# Designing a minibinder against a bacterial HNH motif protein

A tryptophan sits beside a tyrosine on a loop of the target, a bacterial protein containing an HNH endonuclease signature motif. A 90-residue minibinder faces this loop and the nearby helices with its own helices 3 and 4.

Target sequence: MRSKNKPAPTKAEKAHADRLASMACVVCGSPGPSTVHHIKQRSFWYCVPLCQDCHQGPMLGIHGQKRAWTLAKMDETDALAATIERLNG

Starting binder: SEEEKLLNEAVRDMMQDPEFQEVMSMPNDPDARKIIKLFKAMVKFLRGILLNHEKDFNKDLKQEYRDLIKLLVKILMKYIRKFLAKIAAQ

Predicted complex (target, then binder):
């Protein structure tokens, strides 16, 4: 998740990440398992579930050209809101 | 705790916000209902963090929690204002 010198996740961080990984992608809806994207580096609570394409894809993904996000008319704050609604709605 | 007091204050401030009050006055509008549901989900999420993890907060997690409250309020206000702008344009 985070790079270099990060200590191992706590039980709470792992449980939260596992719950997110079981969800469908909040951008395209692709069924799980999803990857976990950290909107804010070192953040425990600023995480959203994304399929590999919406996360890492060079054309579709947030780290690439973001075409999936543009089509959905979403930014990362929209994805966080959608994640929270799914977890608590 | 200080974080619980800040959450309670943020909830009270949202409930008193005139733009959110206008959204709440339209409970039959599907988009207004989505905003109200999101507010409730955000509060439940933030309270759940306190119930399950507050005893283990260090200084950095306390600050992260406070920043999260502010961010979620900003996100909610974004949706509230977009909704009200749409209604005003009709």
């Amino acid at each position: 998740m985070r790079s270099k010198n990060k200590p191992a996740p706590t039980k709470a961080e792992k449980a939260h990440a596992d719950r997110l990984a079981s969800m469908a992608c909040v951008v395209c809806g692709s069924p799980g398992p999803s990857t976990v994207h950290h909107i804010k580096q070192r953040s425990f609570w600023y995480c959203v579930p994304l399929c590999q394409d919406c996360h890492q894809g060079p054309m579709l993904g947030i780290h690439g050209q973001k075409r999936a996000w543009t089509l959905a008319k979403m930014d990362e704050t929209d994805a966080l809101a959608a994640t929270i609604e799914r977890l608590n709605g | 705790s200080e974080e619980e007091k800040l959450l309670n204050e943020a909830v009270r401030d949202m409930m008193q916000d005139p733009e959110f009050q206008e959204v709440m006055s339209m409970p039959n509008d599907p988009d207004a209902r989505k905003i109200i549901k999101l507010f409730k989900a955000m509060v439940k999420f933030l309270r759940g963090i306190l119930l399950n993890h507050e005893k283990d907060f260090n200084k950095d997690l306390k600050q992260e929690y406070r920043d999260l409250i502010k961010l979620l309020v900003k996100i909610l206000m974004k949706y509230i204002r977009k909704f009200l702008a749409k209604i005003a344009a009709q």

All structures and outcomes here are computed rather than measured, with each effect judged by comparing modelled interfaces. Each mutant is made from the running best and compared with it, and its substitutions are carried forward only where stated.

## Around the target's aromatic loop

Would H53D with L61H be a step backward for this binder?

Prediction: No, a step forward, and this mutant becomes the running best. On binder helix 3, Asp53 keeps the histidine's contacts with target Ala12 and Trp45 and adds a hydrogen bond to Thr10, despite the like charge of nearby Glu13. On helix 4, His61 reaches target Thr10, where leucine had no lasting partner. Engaging Thr10 may explain the gain, but neither substitution is tested alone.

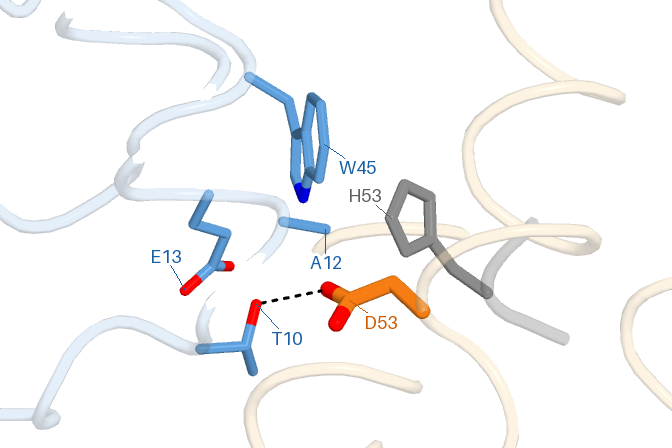
H53D, with the old side chain gray, the new one orange, and target Thr10, Ala12, Glu13 and Trp45 blue. These views use one predicted model apiece and draw its polar contacts as dashes; the description keeps to bonds found in a majority of the models.

Is binding lost with M42F and L72F?

Prediction: Yes, binding declines. Binder Phe42 rests against target Ala81 and Ile84, which methionine only grazed, while binder Phe72 keeps leucine's partners, Leu80 and Ile84. Two rings may be too bulky against this target helix.

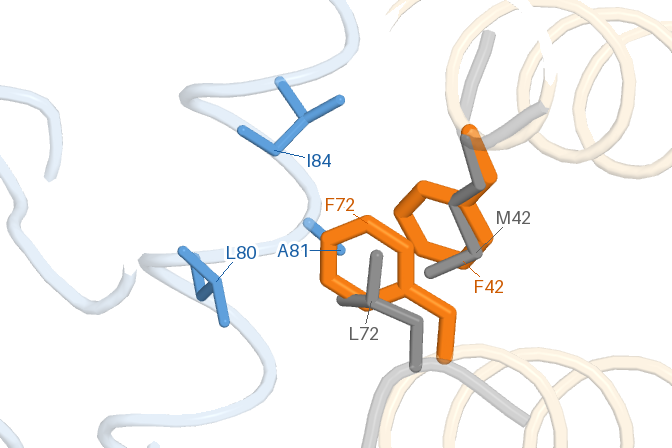
L72F and M42F beside target Leu80, Ala81 and Ile84.

What do D67V and L68R do to the strength of the complex?

Prediction: Nothing notable. Binder Val67 gives up aspartate's salt bridge to target Lys40. Binder Arg68 retains leucine's packing and backbone hydrogen bond with target Tyr46, perhaps because its long hydrocarbon stem can stand in for leucine.

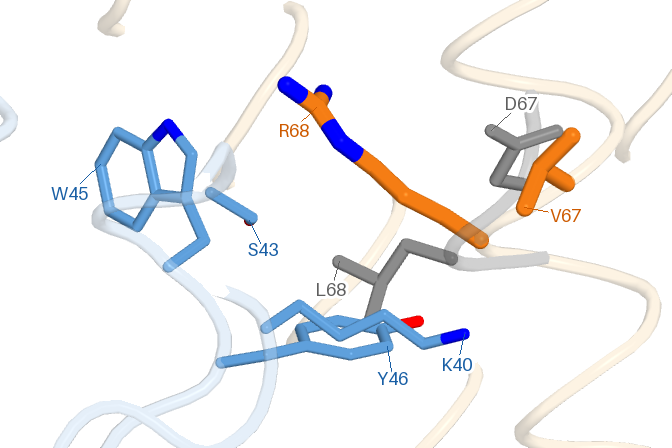
L68R and D67V with target Lys40, Ser43, Trp45 and Tyr46.

How would you characterise the impact of D60E and I87K on the bound state?

Prediction: The bound state is destabilised. Binder position 60 trades glancing contact with target Arg2 and Ser3 for an equally faint one with Pro7. Binder position 87 has no steady partner either way, so these contacts do not explain the decline.

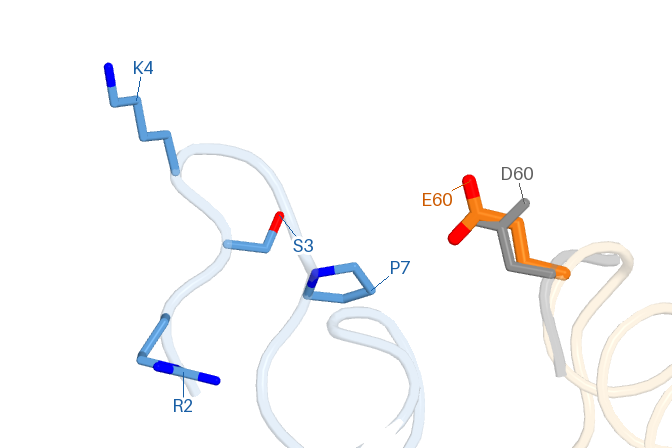
D60E near target Arg2, Ser3, Lys4 and Pro7.

## Along the target's C-terminal helix

Statement: D56S with L72Y would impair recognition of the target. True?

Prediction: True, recognition would be severely impaired. Binder position 56 skims target Thr10 before and after, and binder Tyr72 still meets target Leu80 and Ile84. Binder Asp53 loses its packing against target Thr10 and Trp45. Both mutants with a ring at position 72 fare worse, suggesting that leucine fits better, though each carries a second substitution.

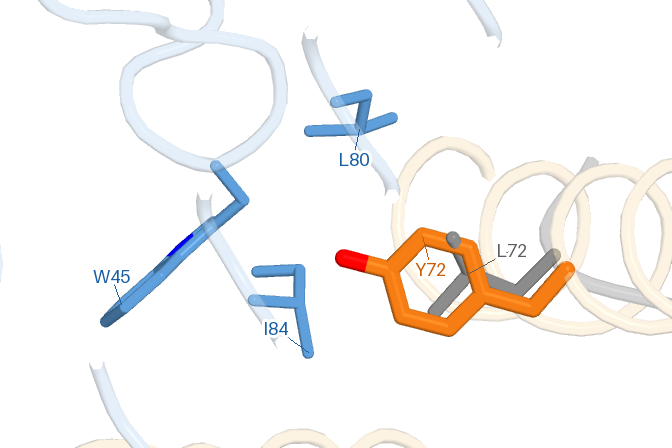
L72Y with target Trp45, Leu80 and Ile84.

Would I49L with Y79V set this binder back?

Prediction: Yes, binding worsens sharply. Binder Leu49 stays against target Trp45, but binder Val79 loses tyrosine's hydrogen bond to target Asp78 and its packing against Ala81. The short valine is a plausible cause, although binder Asp53 also lets go of target Thr10.

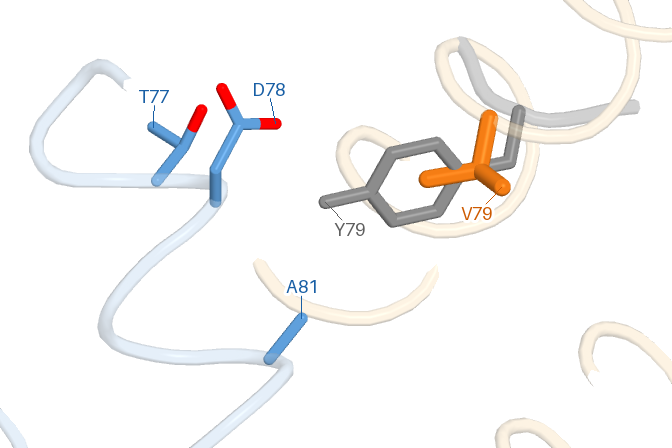
Y79V opposite target Thr77, Asp78 and Ala81.

## Around target Trp45 and Asn88

What do F45Y and H61Q do to the strength of the complex?

Prediction: They leave it about the same. Binder Tyr45 keeps phenylalanine's contacts with target His16, Trp45, Ile84 and Asn88, adding hydrogen bonds to His16 and the Trp45 backbone. Binder Gln61 loses histidine's contact with target Thr10. Gains and losses may cancel, or both may be small.

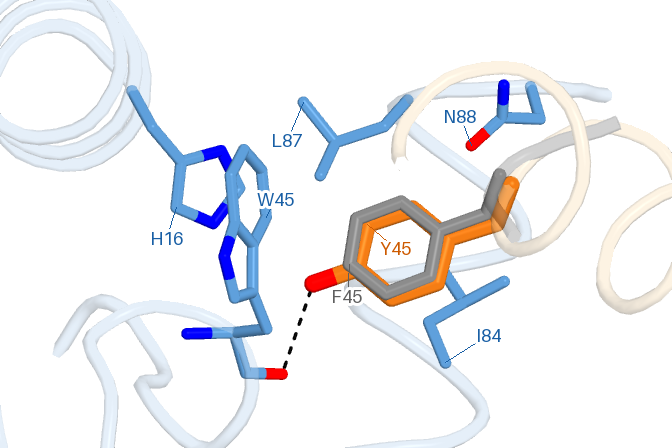
F45Y among target His16, Trp45, Ile84, Leu87 and Asn88.

How do H61D and L68M affect the bound state?

Prediction: It is essentially unaltered. Binder Asp61 leaves target Thr10 and puts a negative charge near Glu13. Binder Met68 keeps leucine's hold on target Tyr46 and also reaches Trp45, which may offset the repulsion.

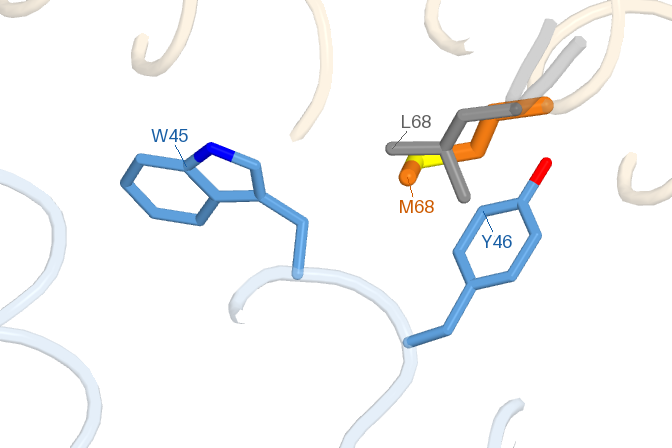
L68M beside target Trp45 and Tyr46.

Statement: F45V with D53K would impair recognition of the target. True?

Prediction: True, and by a wide margin. Binder Val45 loses the ring's contacts with target His16 and Trp45 and only brushes Ile84, Leu87 and Asn88. Binder Lys53 drops all of aspartate's contacts, including the hydrogen bond to target Thr10, and forms no salt bridge with Glu13. Either loss could be responsible.

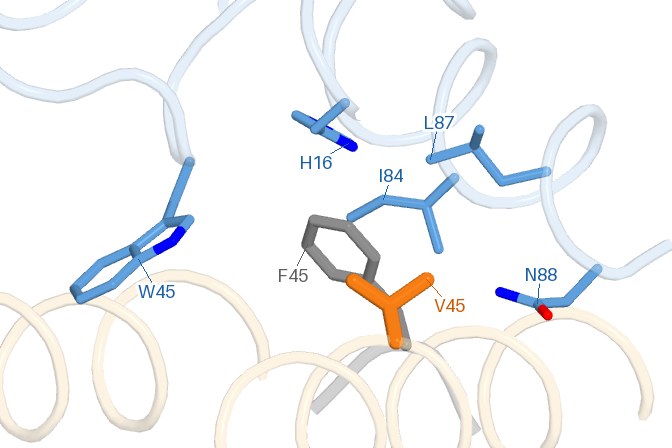
F45V with target His16, Trp45, Ile84, Leu87 and Asn88.

Would F45T with N58V be a step backward?

Prediction: Yes, binding worsens. Binder Thr45 exchanges the ring's broad packing for a hydrogen bond to target Asn88, while binder loop position 58 has no steady partner either way. A small polar side chain probably cannot fill the ring's space.

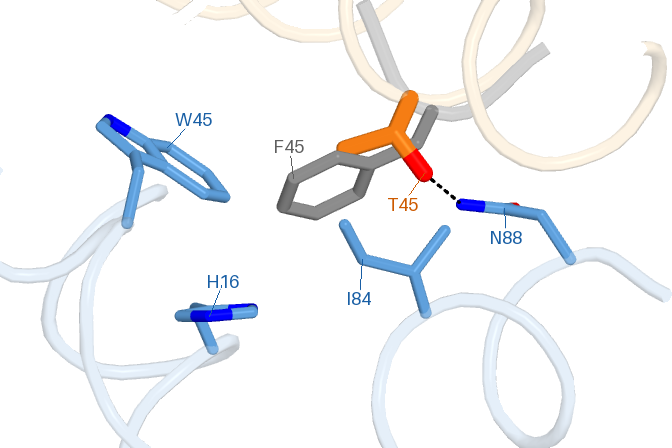
F45T facing target His16, Trp45, Ile84 and Asn88.

## Around target Tyr46 and its neighbours

Is binding lost with H61L and L71V?

Prediction: Yes, binding declines. Binder position 61 moves from target Thr10 to Trp45, and binder Asp53 stops packing against both. Binder Val71 still touches target Tyr46, though it is shorter than leucine. A looser fit in either place could account for the result.

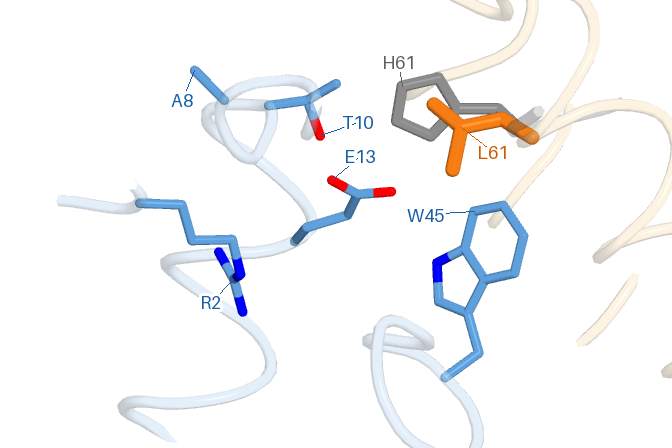
H61L near target Ala8, Thr10, Glu13 and Trp45.

What do D17N and L71F do to the strength of the complex?

Prediction: They strengthen it, and both are carried into the new running best. Binder Leu71 touched only target Tyr46, whereas Phe71 also reaches Ile39, Lys40 and Leu80. Binder loop position 17 makes no lasting contact before or after. The larger ring filling a mostly nonpolar patch is the likelier explanation, although it is not tested alone.

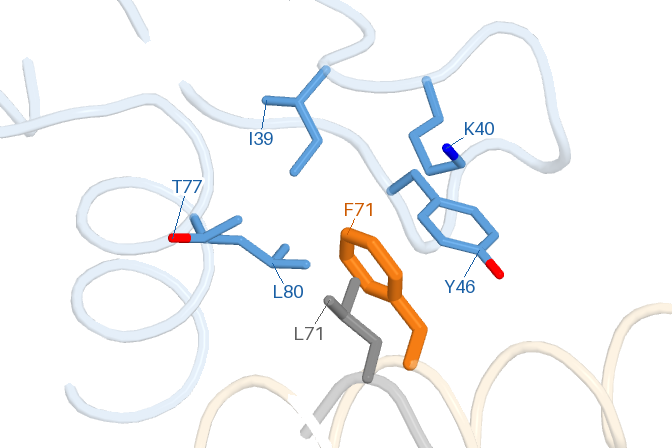
L71F among target Ile39, Lys40, Tyr46, Thr77 and Leu80.

How would you characterise the impact of F45N and D67E on the bound state?

Prediction: It is destabilised. Binder Asn45 touches target Ile84 and hydrogen-bonds to Asn88, but loses the ring's reach to His16 and Trp45. Binder Glu67 lacks the salt bridge to target Arg42 that Asp67 makes in the running best. Both losses may contribute.

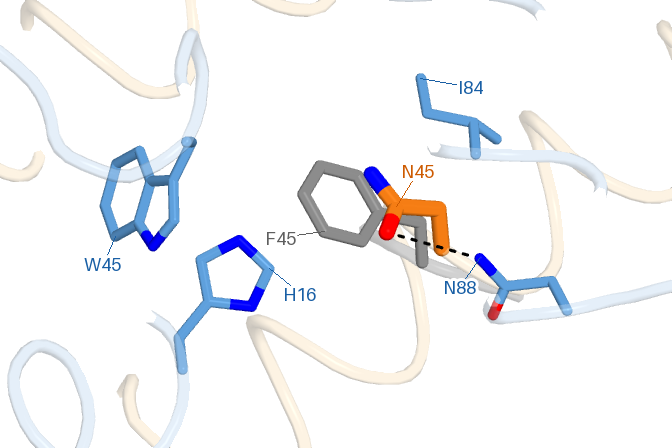
F45N with target His16, Trp45, Ile84 and Asn88.

## Along the target's N-terminal stretch

Statement: E9Q with D60E would impair recognition of the target. True?

Prediction: Not true; recognition stays steady. Position 9, on binder helix 1, has no stable target contact in either form. Binder Glu60 lies against target Pro7 as aspartate did, so the extra length seems unimportant.

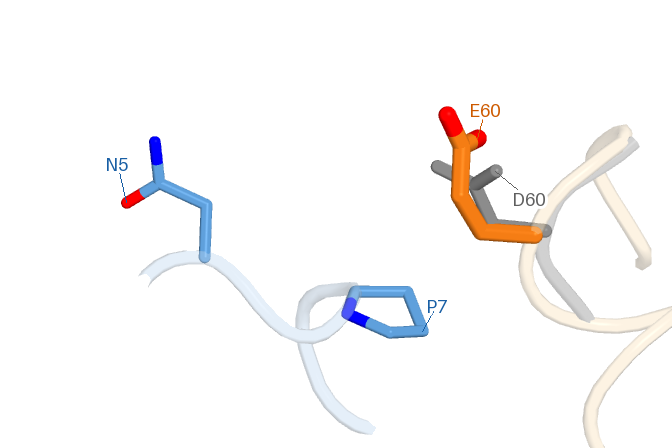
D60E beside target Asn5 and Pro7.

Would K34R with D60E be a step backward?

Prediction: No, more like standing still. Binder Arg34 forms a salt bridge with target Glu85, which lysine only grazed, and binder Glu60 stays against target Pro7. The bridge may add little because water competes for both charges.

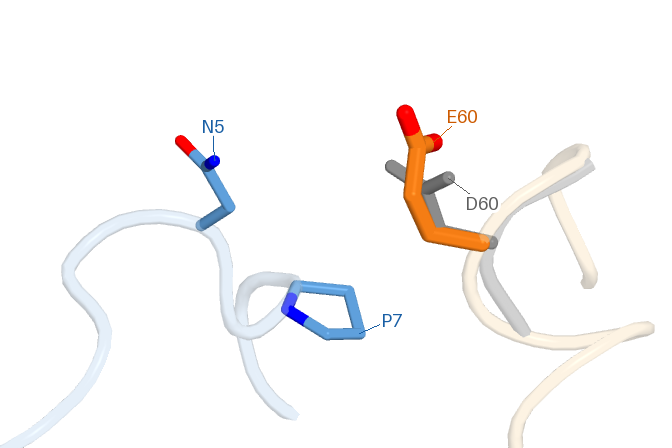
D60E with target Asn5 and Pro7.

Is binding lost with Q21R and D60E?

Prediction: No, it is preserved. Position 21, on binder helix 2, finds no lasting partner as either residue, and binder Glu60 again retains target Pro7. This running best appears to accept either acid at position 60.

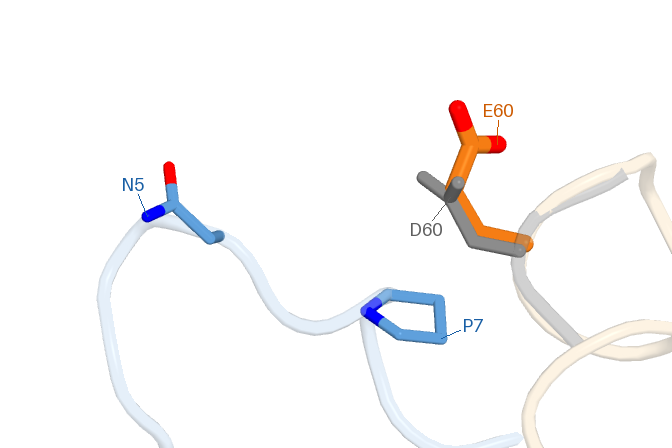
D60E near target Asn5 and Pro7.

What do D53T and H61L do to the strength of the complex?

Prediction: They weaken it. Binder Thr53 keeps target Ala12 but loses the hydrogen bond to Thr10. Binder Leu61 gives up histidine's packing against target Pro7 and Thr10 and its hydrogen bond to the Ala8 backbone. These losses seem to outweigh removing a like charge near target Glu13.

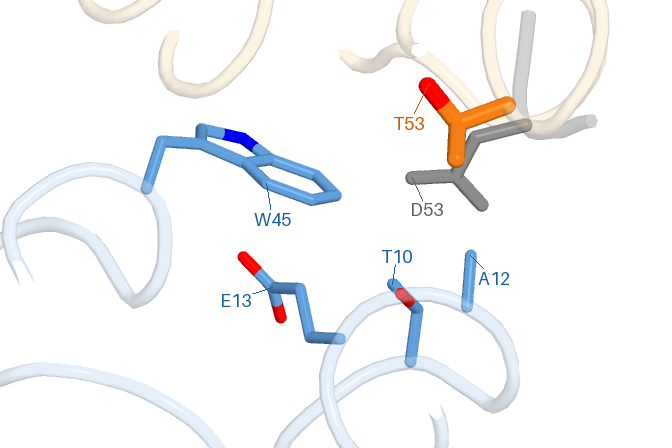
D53T with target Thr10, Ala12, Glu13 and Trp45.

## The whole interface

The overall best carries D17N, H53D, L61H and L71F. It is predicted to bind far better than the starting design, with a confidently modelled interface.

Final binder: SEEEKLLNEAVRDMMQNPEFQEVMSMPNDPDARKIIKLFKAMVKFLRGILLNDEKDFNKDHKQEYRDLIKFLVKILMKYIRKFLAKIAAQ

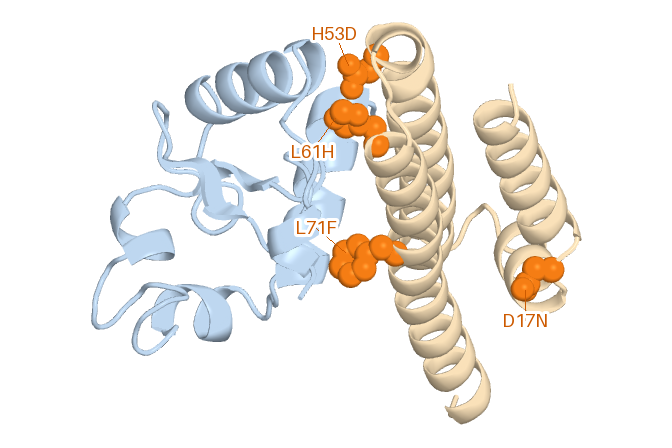
The final complex, with the target pale blue, the binder pale orange and the substituted side chains as orange spheres.

The predictions favor aromatic rings at two binder positions: phenylalanine or tyrosine at 45, spanning target His16, Trp45, Ile84 and Asn88, and phenylalanine at 71, against target Ile39, Lys40, Tyr46 and Leu80. Near target Thr10 they favor binder Asp53 and a polar residue at 61, where histidine, glutamine and aspartate appear in comparable designs.

Along the target's C-terminal helix, the models favor keeping binder Leu72 for packing and Tyr79 for its hydrogen bond to target Asp78. Binder position 68 accepts leucine, methionine or arginine against target Tyr46.

The predictions argue against small side chains at binder positions 45 and 79, rings at 72, lysine or threonine at 53, and leucine at 61. Because every mutant pairs two substitutions, each of these preferences remains an inference.